Biochemist: The target is Peptidase S24 from Neptuniibacter, possibly just one domain: MFRIVKVQGQSMEPYLSDGDFVLIYRRVKRLSVGDVVVCQHPTYPRLIKKIIEINEQGDILLTGCNPAGISTEEMGWVPAKLVEGKVIWEIRARNKH

The starting minibinder, 72 residues long, is: MSFEELMEEYGDALGEKMIEYAREQMEKTGEEDIDIPLEELKRIIRKERKLSPAVKERMIRFLEEFEKENEQ

Predicted complex (target, then binder):
Amino acid sequence: MFRIVKVQGQSMEPYLSDGDFVLIYRRVKRLSVGDVVVCQHPTYPRLIKKIIEINEQGDILLTGCNPAGISTEEMGWVPAKLVEGKVIWEIRARNKH
Amino acid sequence: MSFEELMEEYGDALGEKMIEYAREQMEKTGEEDIDIPLEELKRIIRKERKLSPAVKERMIRFLEEFEKENEQ
Repeated sequence: MFRIVKVQGQSMEPYLSDGDFVLIYRRVKRLSVGDVVVCQHPTYPRLIKKIIEINEQGDILLTGCNPAGISTEEMGWVPAKLVEGKVIWEIRARNKH
Repeated sequence: MSFEELMEEYGDALGEKMIEYAREQMEKTGEEDIDIPLEELKRIIRKERKLSPAVKERMIRFLEEFEKENEQ
């Protein structure tokens, strides 16, 4: 199932801006290192981040490229069940008038 | 050519229609997340006059293969 998710606020800058969208696929059979995912987090609002490691339990470790964003260490290991889907396309809003 | 490269090259033309679709569905449902069936994605791609038939076919084929790979 494909899903369009609206980006709201500044929490995903500079990767995604308020008003952008992502197209995700909700039922990804396998997550891989390098995938970008939309996921819930136990303590942070919904995240869009890249997977850098997967452990034997299937938990994922995430990275943000922005130094001002939530760090890998702060996010910690995230259970795969909290993944909403894999991002397959970033749909950026136009900047024209 | 990967899907990322394809969308980087041609995605702007399609992005406007995708955003319009998303906003219309959000107004109708009041929801911020919009499920979109593969067939509706294909319909939007096929209607885009700025894309060549070859580009449309590559986009559609990728989406079909992606869904097939994950539905097994």

What is the site like?

Structural biologist: Target strands present hydrophobic F2, I4, F21, L23, Y25, I88, W89 and I91, with basic R3 and R46 nearby. Three binder helices cover them, and binder I34 and I36 pair backbones with target I4 and F2. All structures and binding effects here are computed, and only experiments could confirm them.

Biochemist: Trial 1 changes the binder's E to R at position 32, E to A at 69 and N to D at 70. Loop residue E32 hydrogen-bonds to target Q8. In helix 3, E69 grazes target K29, and N70 touches Y25, V28 and K29's backbone.

Structural biologist: It ranks about the same, so the start remains the current lead. R32 keeps the Q8 bond, while D70 trades V28 and K29 for a salt bridge to target R27, perhaps an even exchange.

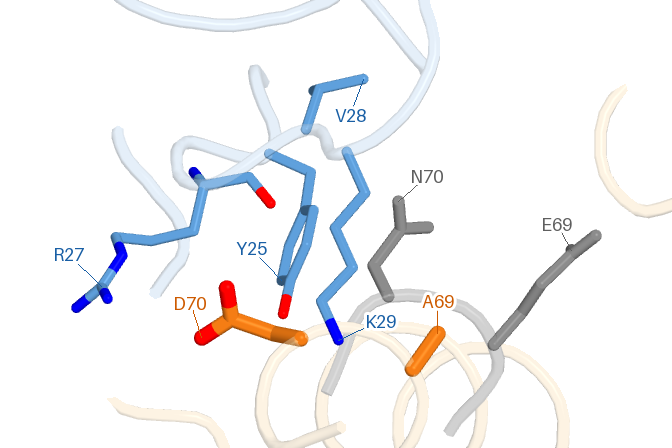
N to D at 70 and E to A at 69 near target Y25, R27 and K29, with old side chains gray, new ones orange and target residues blue. These views use one predicted model apiece and draw its polar contacts as dashes; the text counts only contacts that most of the models share.

Biochemist: Trial 2 has D to A at 35, L to F at 63 and F to L at 66. Strand residue D35 pairs with target R3; L63 and F66 both contact target F2, F66 also Y25 and I88.

Structural biologist: Predicted binding is essentially unchanged. The salt bridge goes, but L66 keeps its partners and F63 adds target L23, suggesting some freedom among hydrophobic shapes.

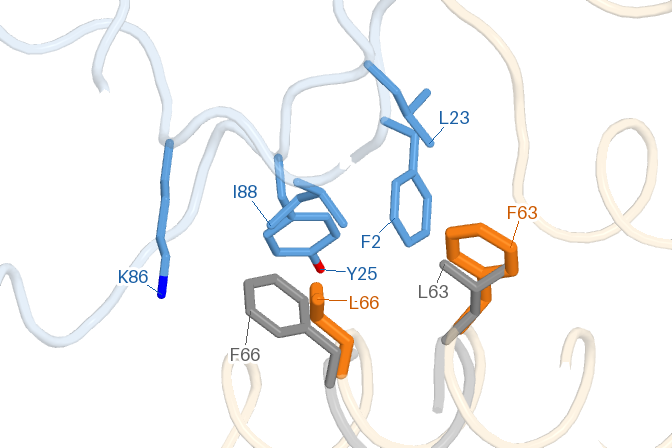
F to L at 66 and L to F at 63 beside target F2, L23, Y25 and I88.

Biochemist: Trial 3 tries G to Y at 15, M to W at 18 and Q to D at 72. In helix 1, G15 skims target W89 and I91, while M18 covers both plus I4. Terminal Q72 makes a backbone hydrogen bond to target K29.

Structural biologist: This ranks worse. Y15 reaches target I91, but W18 touches only L23 and the K29 bond goes. Neighbors lose contacts too, so the rings may displace helix 1.

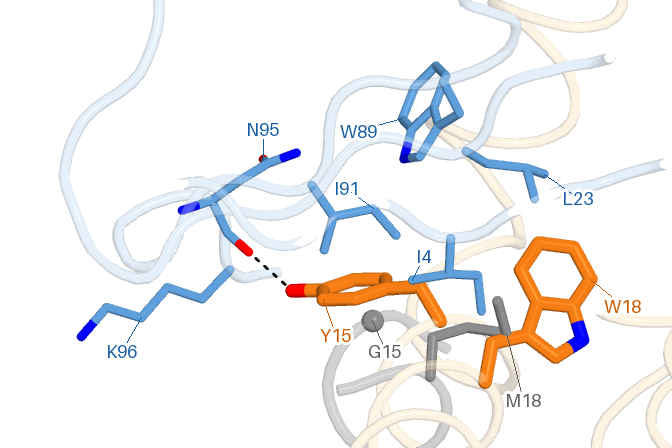
M to W at 18 and G to Y at 15 near target I4, L23, W89 and I91.

Biochemist: Trial 4 combines E to A at 32, L to K at 41 and F to Y at 66. E32 bonds to target Q8; L41, in helix 2, shares target F2 with F66 and touches L23.

Structural biologist: It ranks far worse, and no reliable complex emerges. Burying a charge and a hydroxyl against that greasy patch could be costly, though that is inference.

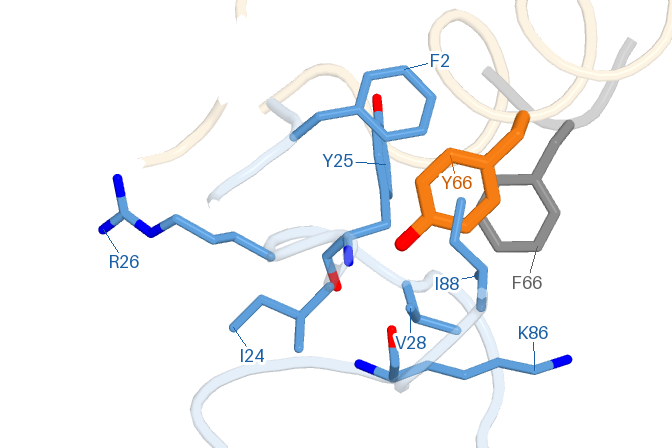
F to Y at 66, overlaid on the earlier pose, near target F2, Y25 and I88.

Biochemist: What about trial 5: M to L at 7, E to L at 32 and L to Y at 38? These contact target W89, Q8 and F2, respectively.

Structural biologist: The set is predicted to impair binding. L7 and Y38 keep their partners, but leucine at 32 cannot hydrogen-bond to Q8, one possible cause.

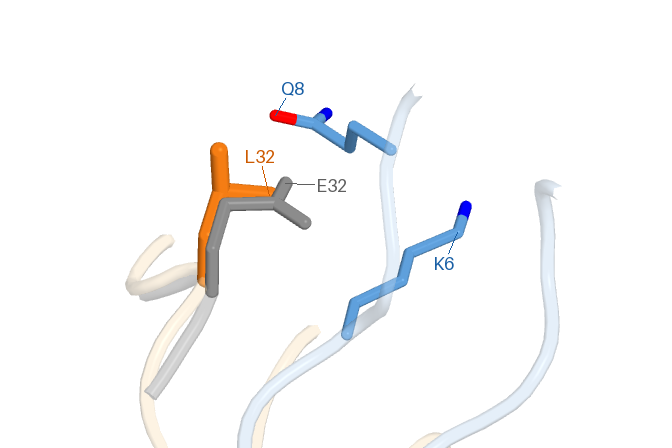
E to L at 32 beside target K6 and Q8.

Biochemist: Trial 6 makes F to M at 3, M to I at 7 and I to M at 36. F3 brushes target I88 and W89, M7 rests on W89, and loop residue I36 covers F2 and I4.

Structural biologist: It ranks worse. M3 and I7 touch W89 and M36 adds target L23, but helix 1 loses contacts with target I4 and F21, which may outweigh the gains.

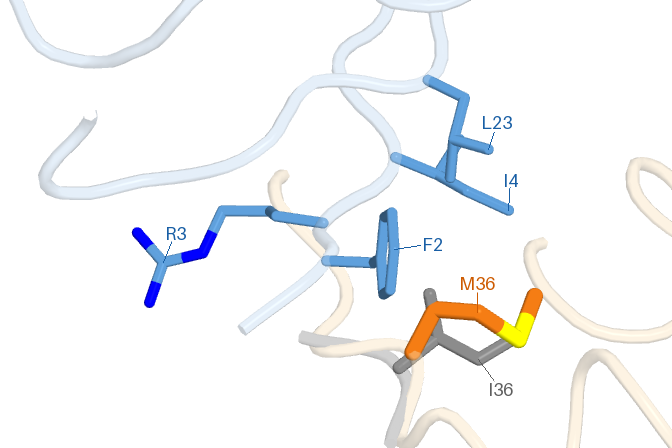
I to M at 36 among target F2, I4 and L23.

Biochemist: Trial 7 stays in helix 1: L to F at 14, E to D at 16 and I to L at 19. L14 meets target W89, E16 pairs with R94, and I19 contacts F21, I91 and A93.

Structural biologist: The ranking holds steady. F14 and L19 preserve that packing, and the shorter D16 loses a salt bridge that appears dispensable.

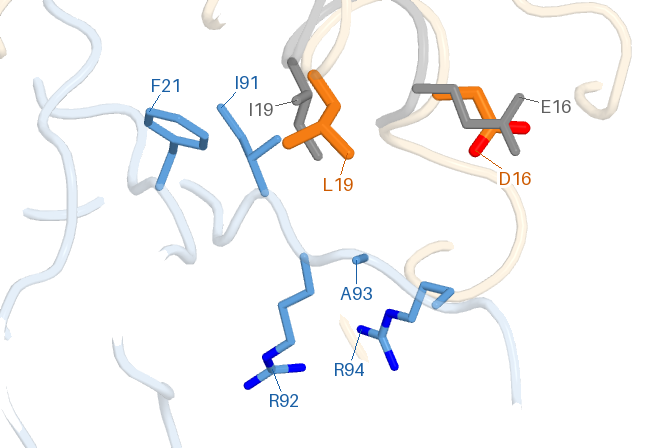
I to L at 19 and E to D at 16 near target F21, I91 and R94.

Biochemist: Trial 8 brings M to T at 18, E to F at 32 and I to F at 36. M18 and I36 share target I4, and E32 bonds to Q8.

Structural biologist: It falls below the current lead. F32 lies against target K6 and Q8, and F36 adds R3 and L23. However, T18 retains only W89 and binder L41 leaves F2, possibly crowded out.

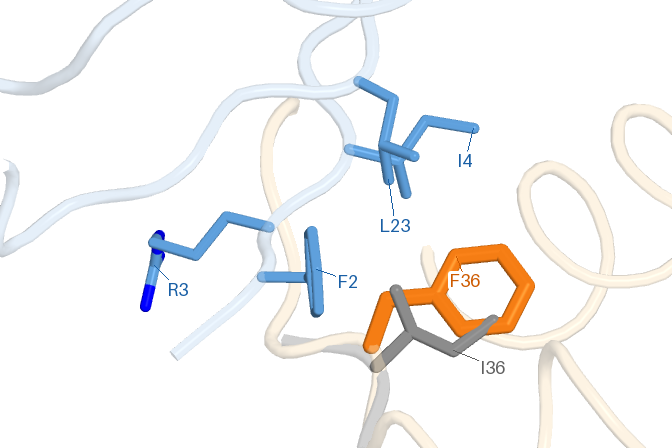
I to F at 36 beside target F2, R3, I4 and L23.

Biochemist: Trial 9 is D to E at 33, E to Q at 67 and N to Q at 70. Strand residue D33 touches target R3 and pairs with R46; E67 contacts F2 and Y25, and N70 meets Y25, V28 and K29.

Structural biologist: This ranks better and becomes the current lead. E33 forms salt bridges with both arginines and touches target V5, plausibly through its longer reach. Q67 keeps its packing without a charge, while Q70 retains only Y25. No mutation can be credited alone.

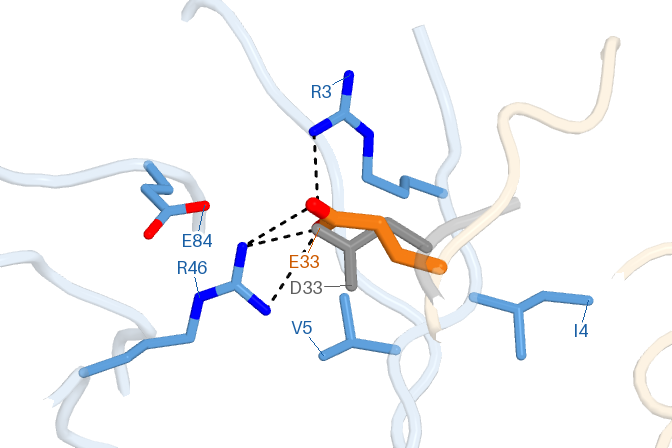
D to E at 33 near target R3, V5, R46 and E84.

Biochemist: Trial 10 adds M to F at 7, D to Q at 35 and Q to Y at 70. M7 contacts target W89, D35 now pairs with R3 and R26, and Q70 touches Y25.

Structural biologist: Predicted binding is impaired. F7 keeps W89 and Y70 adds target R27 and R30, but Q35 forfeits both salt bridges. That might matter, though alanine there was tolerated in trial 2.

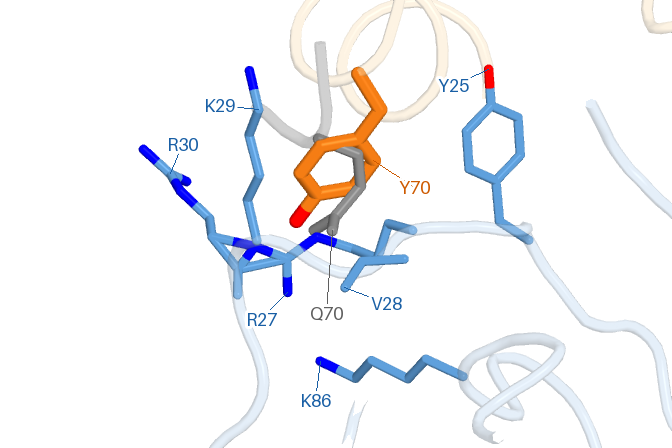
Q to Y at 70 near target Y25, R27 and R30.

Biochemist: Trial 11 takes E to Q at 4, L to I at 41 and F to W at 62. E4 has no lasting partner, L41 contacts target F2 and L23, and F62, in helix 3, grazes I88.

Structural biologist: Together they are predicted to improve binding, and all carry forward in the current lead. W62 settles against I88, I41 keeps both partners, and Q4 skims target E90. Binder Q70 also gains V28 and K29. Fuller packing and less charge near E90 could both help.

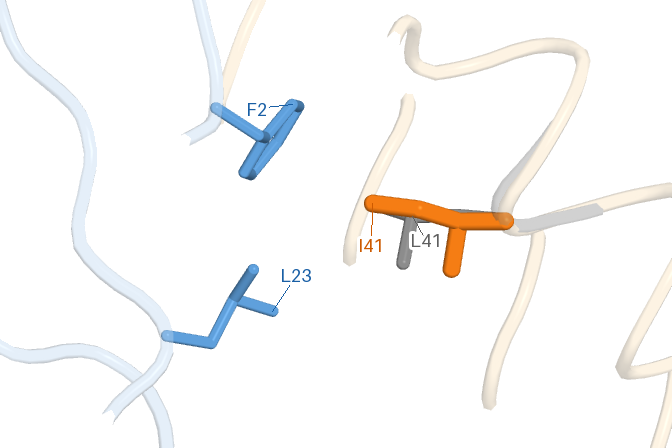
L to I at 41 against target F2 and L23.

Biochemist: Trial 12 has G to M at 15, Q to V at 67 and Q to W at 70. G15 skims target W89 and I91; both glutamines contact Y25, with Q70 also bonding to K29's backbone.

Structural biologist: It ranks far worse. M15 reaches W89 and W70 spreads to target R30, while V67 leaves Y25 and the K29 bond disappears. Those losses hardly explain so large a drop.

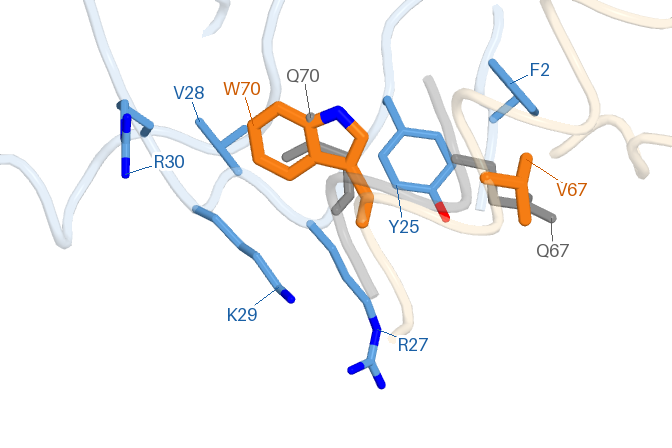
Q to W at 70 and Q to V at 67 near target F2, Y25 and K29.

Biochemist: Trial 13 tries E to L at 33, Q to E at 70 and Q to H at 72. E33 pairs with target R3 and R46, and both glutamines bond to K29.

Structural biologist: The design ranks worse. H72 keeps its bond, and E70 swaps V28 and K29 for target K86. L33 still touches the arginines but cannot balance their charge, a likely contributor.

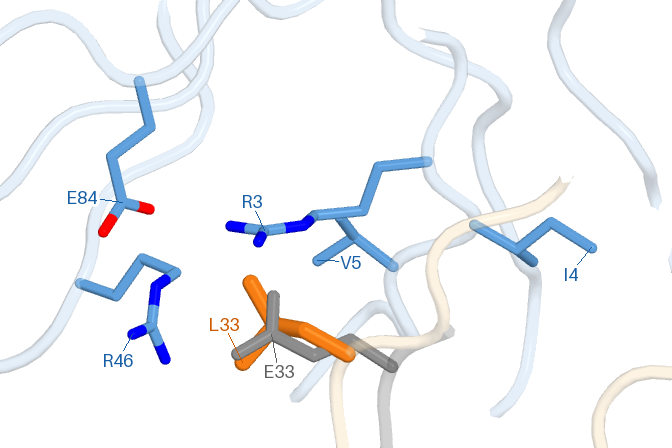
E to L at 33 near target R3, V5 and R46.

Biochemist: Trial 14 makes I to L at 34, I to V at 36 and F to M at 66. Both isoleucines contact target I4; I36 and F66 cover F2.

Structural biologist: These are predicted to impair binding. Backbone pairing survives, but L34 stops packing against I4, and V36 and M66 both leave F2, probably underfilling the interface.

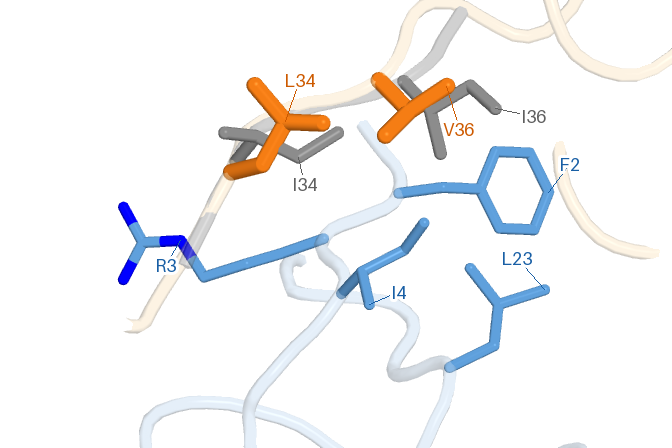
I to V at 36 and I to L at 34 beside target F2 and I4.

Biochemist: Trial 15 is I to F at 19, R to K at 23 and E to D at 71. I19 contacts target F21, I91 and A93; R23 brushes F21, and E71 brushes Y25 and K29.

Structural biologist: It ranks worse. K23 changes little, F19 adds target R92, and D71 bonds to Y25 and R27. Binder Q70 loses V28, but the contacts offer no clear explanation.

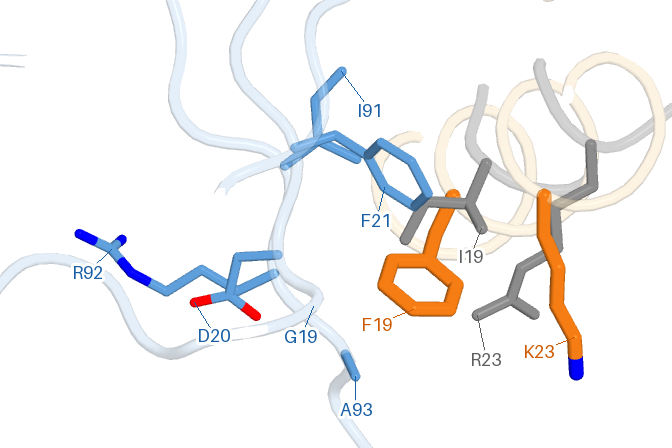
I to F at 19 and R to K at 23 near target F21, I91 and R92.

Biochemist: Trial 16 combines D to Y at 35, P to I at 37 and F to Y at 66. D35 pairs with target R3 and R26, loop residue P37 has no steady partner, and F66 covers F2, Y25 and I88.

Structural biologist: The result ranks far worse. Y35 and I37 hold no contacts, and Y66 only grazes F2. Both designs containing Y66 drop sharply, implicating the hydroxyl without isolating it.

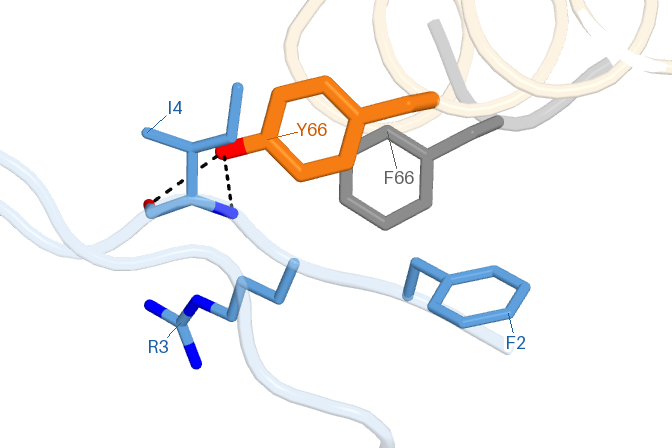
F to Y at 66, with the old binder overlaid on the new pose, near target F2, R3 and I4.

Biochemist: Which design is best overall?

Structural biologist: Trial 11's, which ranks better than the start and has a confidently predicted interface. It carries Q4, E33, I41, W62, Q67 and Q70: MSFQELMEEYGDALGEKMIEYAREQMEKTGEEEIDIPLEEIKRIIRKERKLSPAVKERMIRWLEEFQKEQEQ

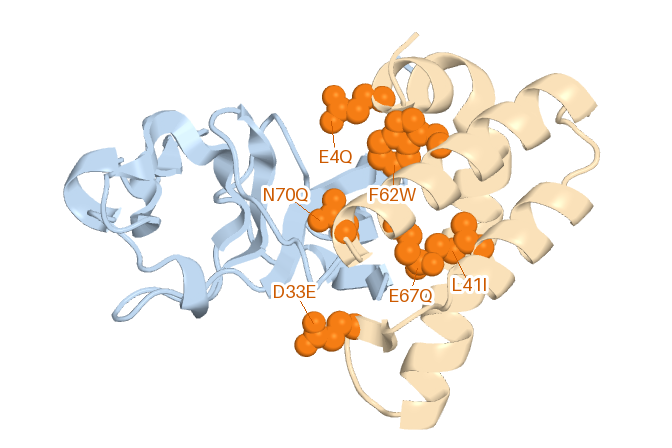
The final complex, target pale blue and binder pale orange, with side chains changed from the start as orange spheres.

Biochemist: So what does this target want?

Structural biologist: The predictions favor backbone pairing through binder 32, 34 and 36, with isoleucine at the latter two. They favor hydrophobic side chains at 36, 38, 41, 63 and 66 around target F2, at 7, 14, 18 and 19 along W89, I91 and F21, and tryptophan at 62 against I88. Polar partners suit the edges: a hydrogen-bonding residue at 32, acids at 33 and 35 facing target arginines, and glutamines at 67 and 70 beside Y25. Though mutations always came in groups, the predictions argue against lysine at 41, tyrosine at 66, bulk at 15, aromatics at 70 and anything that uncovers target F2.